The starting design was a 118-residue nanobody set against a BrnT family toxin from the Terrabacteria group.

Target: MEFDWDDANTEHIARHAVHPEEAEEAVTDPDRVGAPAYHAQNGERRQAITGQTEDGRLLTVILTRRDDLLRVITARDASESERRAYRR

Starting nanobody: QVQLQESGGGLVQAGGSLRLSCAASGSTDGINTMGWYRQAPGKEREFVAAISYGGYTVYADSVKGRFTISRDNAKNTVYLQMNSLKPEDTAVYYCAVIYEYDPDYLYWGQGTQVTVSS

Structure prediction before any mutation:
Amino acid sequence: MEFDWDDANTEHIARHAVHPEEAEEAVTDPDRVGAPAYHAQNGERRQAITGQTEDGRLLTVILTRRDDLLRVITARDASESERRAYRR
Amino acid sequence: QVQLQESGGGLVQAGGSLRLSCAASGSTDGINTMGWYRQAPGKEREFVAAISYGGYTVYADSVKGRFTISRDNAKNTVYLQMNSLKPEDTAVYYCAVIYEYDPDYLYWGQGTQVTVSS
């Protein structure tokens, strides 16, 4: 599984104090919880994943698939409801 | 509609300290990341610091080690402790928030002036 990183999405998640490494760790967490896929306004199919980083941080990562790569649209700390879903 | 009210700005000599506060009211449900930006006269607004819902922080290189961001989630308030201030820190400081459900959009406060004299 490879990720599609560039300056745009790396800088975007930096504003949430998230590094690309942390987003990847959350997405690959064996205990991750996914929400049903949905479509953005532009028709792009998106997936939300809540998972834990190696240091124990809970992130929600919004992804889309582009060819054989996963593109992180955004990543942020999980909300209270997302944390509850993860710990369930 | 969220309302963001900054306070704590003012005039201070180089080497001094100020503490900014920003209280969010109104539509506060779902506020995730809170932060500070600044704009000096004739320049573009630039990132200063942000703090995530879980308390993780990020700083612009120009303020690392001098500024500390913190938040009180119960009060929906974000703080910026600014130490070792320099004349180049002079700017209008803006509070900003990002909602969990609209992560691509920043909501701004009115701004508070910080002036550092040499």

Numbering is sequential along each chain, not an antibody scheme. CDR1 reached the target's H16, R76 and D77, CDR2 lay against A17, R57, D77 and E80, and CDR3 met H16, T74, R76 and S79. The nanobody's framework residue F47 rested on the target's R15. Every structure and binding outcome here was computed, not measured. Each design was made from, and compared with, the best one so far, called the current lead.

The first edit was A50→R, at a CDR2 alanine that grazed the target's R15. It was predicted to impair binding greatly, and no reliable pose emerged. A long, positive side chain probably fitted badly beside another arginine.

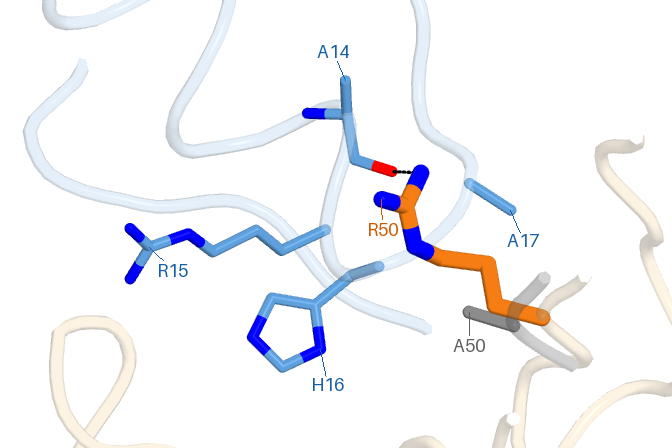
A50→R beside the target's R15, H16 and A17, with the old side chain gray, the new one orange and target residues blue. Only one of the repeated predictions is pictured each time, with dashes for its possible hydrogen bonds; the text counts only contacts that most of the models share.

Next came S52→N + E100→F + L106→Q. In CDR2, S52 hydrogen-bonded to the target's D77. In CDR3, E100 bonded to the target's R76 and S79 but sat near the like-charged E82, while L106 had no steady partner. Predicted affinity fell sharply, leaving the pose uncertain. Phenylalanine would remove the repulsion but also the side-chain hydrogen bond, though no edit can be singled out.

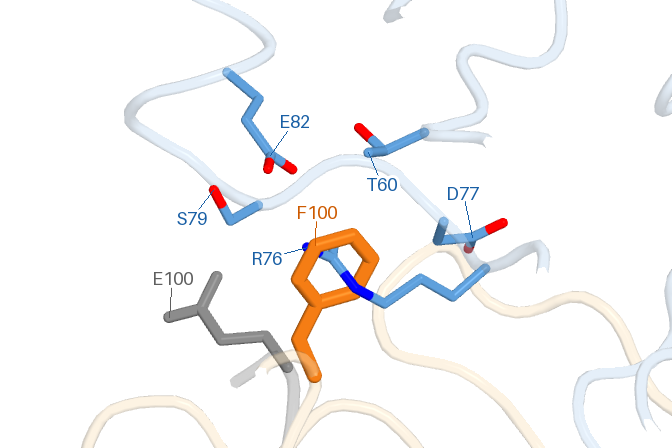
E100→F laid onto the earlier pose, near the target's R76, S79 and E82.

A50→L + Y53→D + E100→S revisited two of those positions and added CDR2's Y53, which lay against the target's E80 and hydrogen-bonded to it. The modelled interface deteriorated severely and could not be placed reliably. Putting aspartate beside a glutamate is one plausible cause.

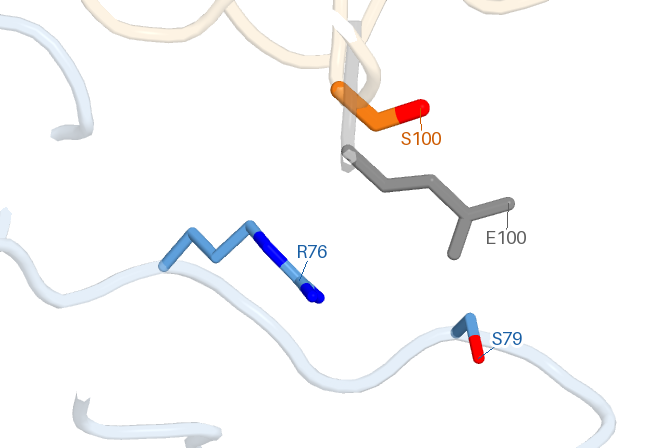
E100→S with the target's R76 and S79.

T33→D replaced a CDR1 threonine that both touched and hydrogen-bonded to the target's H16. This edit alone brought a large fall in predicted affinity, with no dependable pose. Aspartate lacks threonine's methyl and hydroxyl groups, and its charge may be costly to bury.

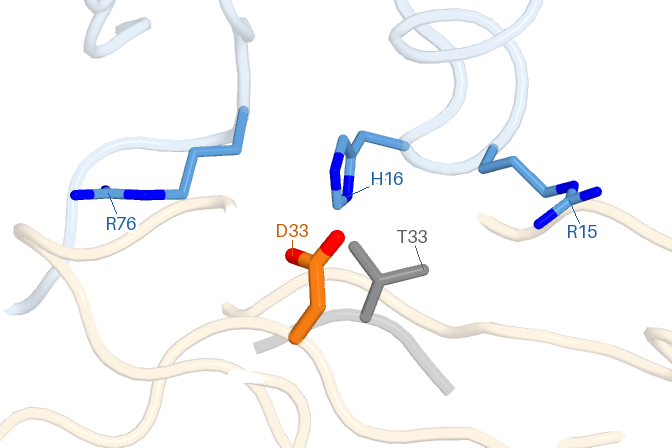
T33→D near the target's R15, H16 and R76.

S52→P + Y53→R + G54→H rewrote the CDR2 stretch bonded to the target's D77 and E80, including a backbone bond from G54 to D77. The set was predicted to impair binding badly, and the pose became unclear. Proline cannot replace serine's hydroxyl, and losing glycine may have strained the turn.

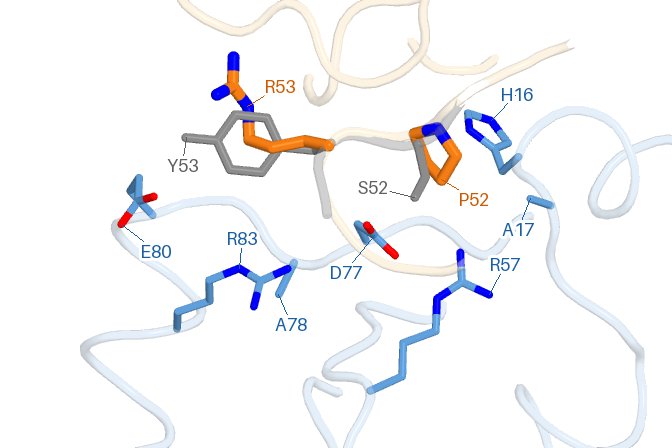
S52→P and Y53→R laid onto the earlier pose, near the target's R57, D77 and E80.

P103→Y exchanged a CDR3 proline that rested on the target's T74. Predicted affinity rose, making this the current lead. The tyrosine kept T74, reached I62, hydrogen-bonded to Y38 and made a backbone bond to H12, all on the target. Its ring and hydroxyl apparently covered surface that proline could not.

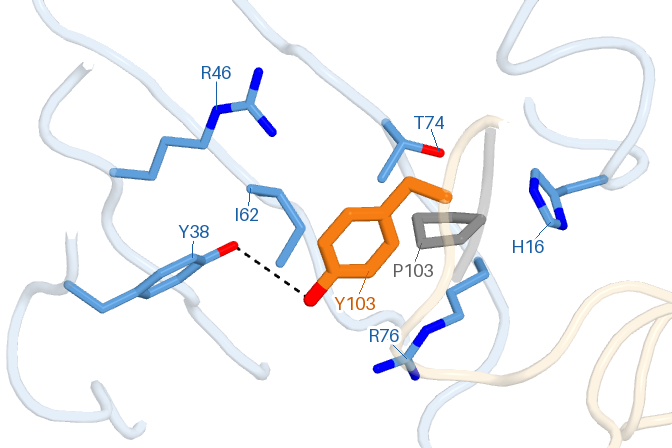
P103→Y among the target's Y38, I62 and T74.

S52→N was then tested alone, altering the serine bonded to the target's D77. The modelled interface deteriorated greatly, and no trustworthy pose remained. Asparagine can also donate hydrogen bonds, but may have been too large for this arrangement.

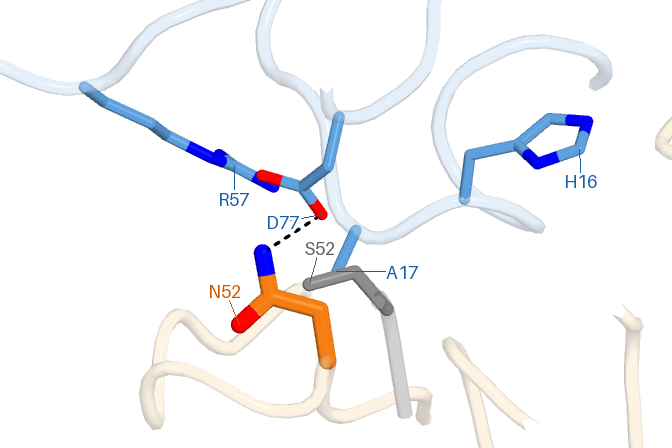
S52→N near the target's A17, R57 and D77.

Y56→E + T57→W + Y103→V changed the new tyrosine and two CDR2 residues: Y56, which lay along the target's R57, and T57, which brushed A17. Predicted affinity fell steeply, without a settled pose. Two aromatic contacts were removed at once, and glutamate's possible attraction to R57 evidently did not make up for the combined changes.

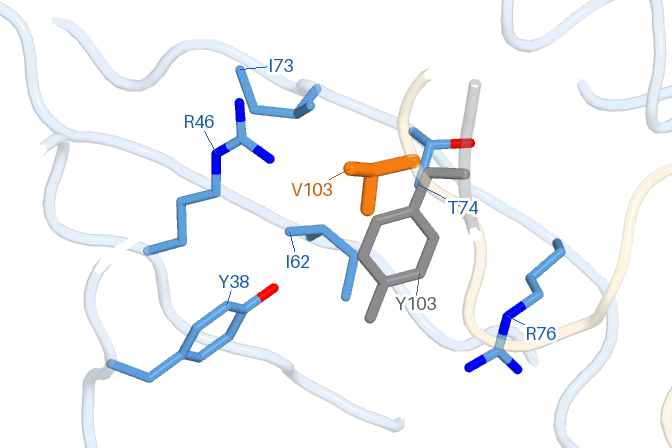
Y103→V with the target's Y38, I62 and T74.

G55→N + Y56→F + T57→L covered the same part of CDR2, where G55 lightly touched the target's D77. These edits were predicted to impair binding. All three positions kept similar contacts, including the ring against R57, but the nanobody's S52 lost its close fit with D77. A small distortion of the loop could explain this.

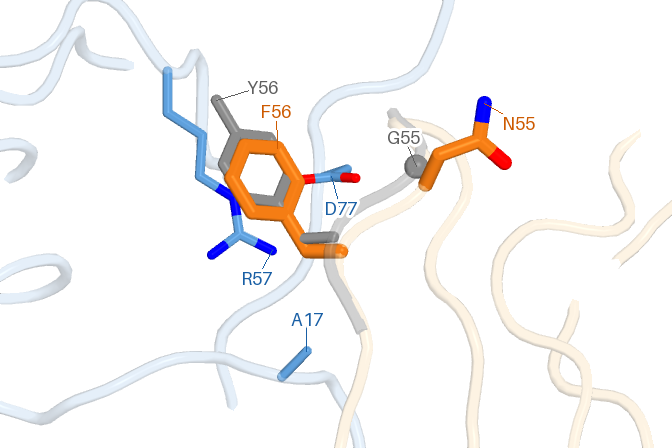
Y56→F and G55→N near the target's A17, R57 and D77.

Y99→F removed the hydroxyl from a CDR3 residue with no steady target contact. Predicted affinity was essentially unchanged, and the current lead stayed. Phenylalanine found no partner either, suggesting that the hydroxyl mattered little.

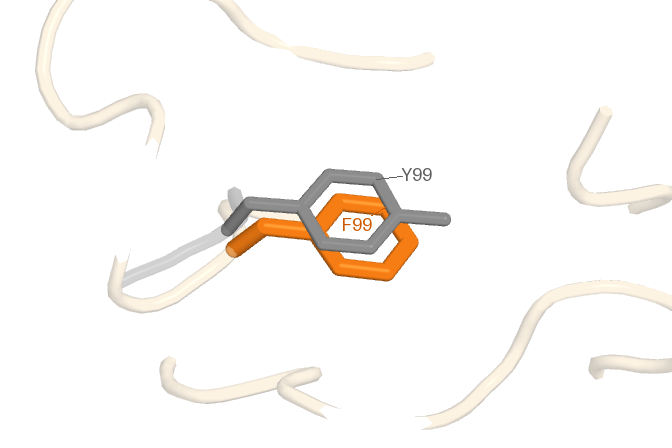
Y99→F, with no target residue close enough to draw.

N32→T + G54→M + Y103→S altered all three loops. CDR1's N32 had touched the target's R76 and bonded to D77's backbone, G54 had bonded to D77, and Y103 had engaged H12, Y38, I62 and T74. The modelled interface improved greatly, and this design became the current lead.

The pose had shifted. T32 and M54 had no steady contacts, while S103 made a backbone bond to the target's H16. The nanobody's F47 now met A14, A50 met A17, and the backbone of T57 bonded to H19; T33 and S52 lost their bonds to H16 and D77. Releasing the old anchors may have allowed a better fit against this helix and loop, but the credit belongs to the edits together.

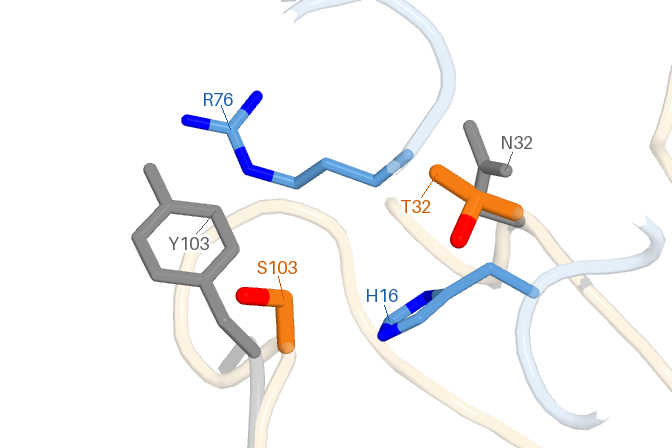
Y103→S and N32→T near the target's H16 and R76, with the old binder laid onto the new pose.

V58→T + S103→Y + D104→P followed. CDR2's V58 nestled against the target's A14, A17, V18 and H19, S103 bonded to H16, and CDR3's D104 skimmed H12 and R15. Predicted affinity fell a long way, and the pose was unresolved. Threonine put a hydroxyl into a largely nonpolar patch, and the tyrosine that suited the earlier pose may not have suited this one.

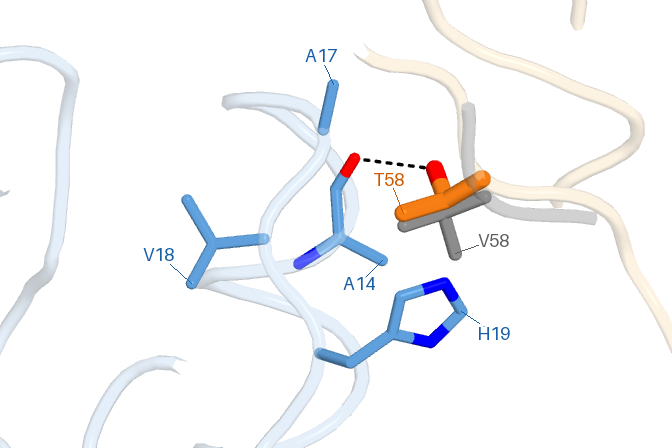
V58→T against the target's A14, A17, V18 and H19.

S52→N was tried alone in the shifted pose, where the serine only brushed the target's A17, R57 and D77. It was predicted to impair binding heavily. The asparagine bonded to D77 and pressed against A17, while the nanobody's A50 lost its contact with A17. The added bulk may have displaced that neighbor.

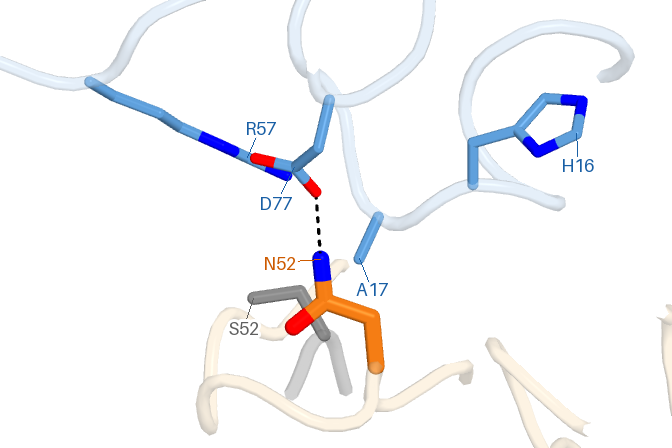
S52→N with the target's A17, R57 and D77.

Y56→N + V58→T + I98→V changed the ring against the target's R57, the valine in the A14–H19 patch, and a CDR3 isoleucine lying on R15 and H16. The modelled interface deteriorated drastically, giving no credible pose. Each edit reduced nonpolar surface, so their effects may have added up.

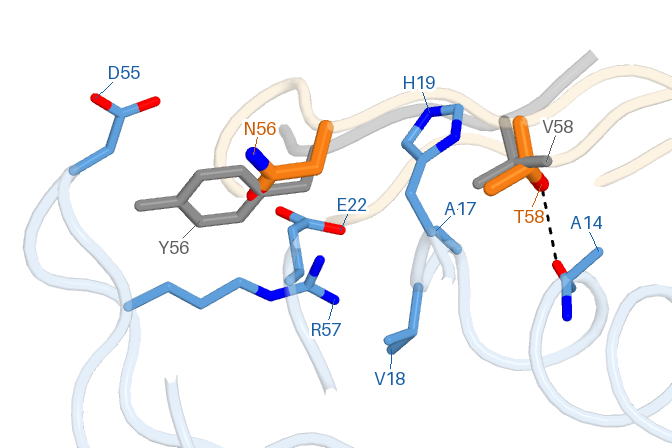
V58→T and Y56→N near the target's A17, V18, H19 and R57.

S52→N + S103→A + Y105→N combined the CDR2 edit with two in CDR3, where S103 bonded to the target's H16 and Y105 had no steady contact. Predicted affinity rose, and the design became the current lead. N52 bonded to D77, this time with A50 still against A17. A103 only grazed H16 and R76, N105 had no steady partner, and the framework's Y37 gained contact with the target's R15. Since S52→N alone had lowered predicted affinity, one or both CDR3 edits probably let the nanobody settle in a way that accommodated it.

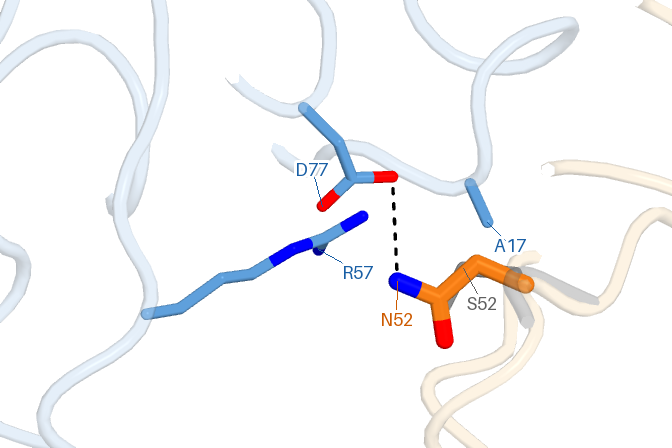
S52→N beside the target's A17, R57 and D77.

N52→D + I98→Y + E100→H altered the bond to the target's D77, the isoleucine on R15 and H16, and a glutamate that now touched S79 and bonded to E80's backbone. The edits were predicted to impair binding severely, and no firm pose was found. Aspartate would likely repel D77 and tyrosine might crowd the helix, though their effects were not separated.

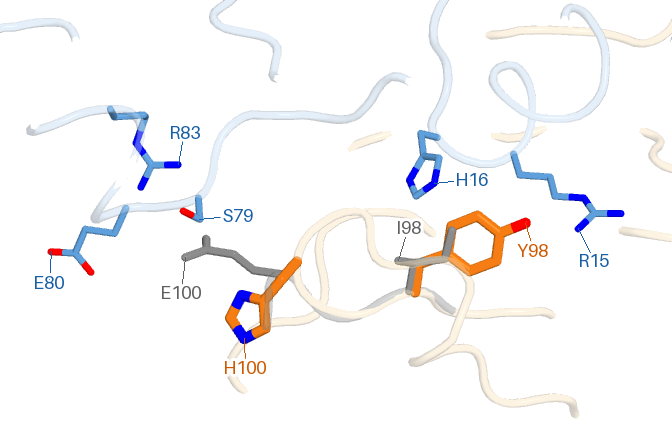
E100→H and I98→Y laid onto the earlier pose, near the target's R15, H16, S79 and E80.

The best design overall carried N32→T + S52→N + G54→M + P103→A + Y105→N relative to the start. Its pose was confidently modelled, and its predicted affinity was far higher.

Final nanobody: QVQLQESGGGLVQAGGSLRLSCAASGSTDGITTMGWYRQAPGKEREFVAAINYMGYTVYADSVKGRFTISRDNAKNTVYLQMNSLKPEDTAVYYCAVIYEYDADNLYWGQGTQVTVSS

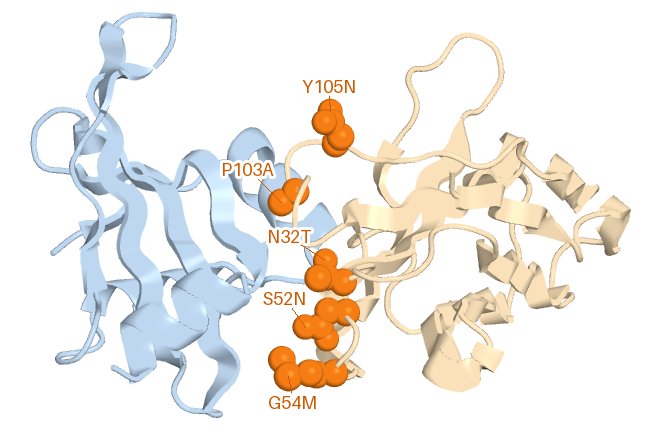
The final complex, with the target pale blue, the binder pale orange and side chains differing from the start as orange spheres.

For this target, the predictions favor covering the helix and loop from A14 to H19 with mostly nonpolar side chains. On the nanobody, that meant V58, F47 and a small A50 against A14 and A17–H19, with T33, Y37, I98 and L106 against R15 and H16, and T57's backbone bonded to H19. Around that core, they favor an aromatic residue at 56 against the target's R57, glutamate at 100 beside S79 and E80, and a neutral hydrogen-bond donor at 52 facing D77. Asparagine served there only alongside the edits at 103 and 105, and the shifted pose went with a small residue at 103.

The clearest things to avoid, both tested in the original pose, are arginine at 50 and aspartate at 33. Less certainly, because these edits came in groups, the predictions disfavor acids facing the target's D77 or E80, a polar residue at 58, and resizing the nanobody's I98.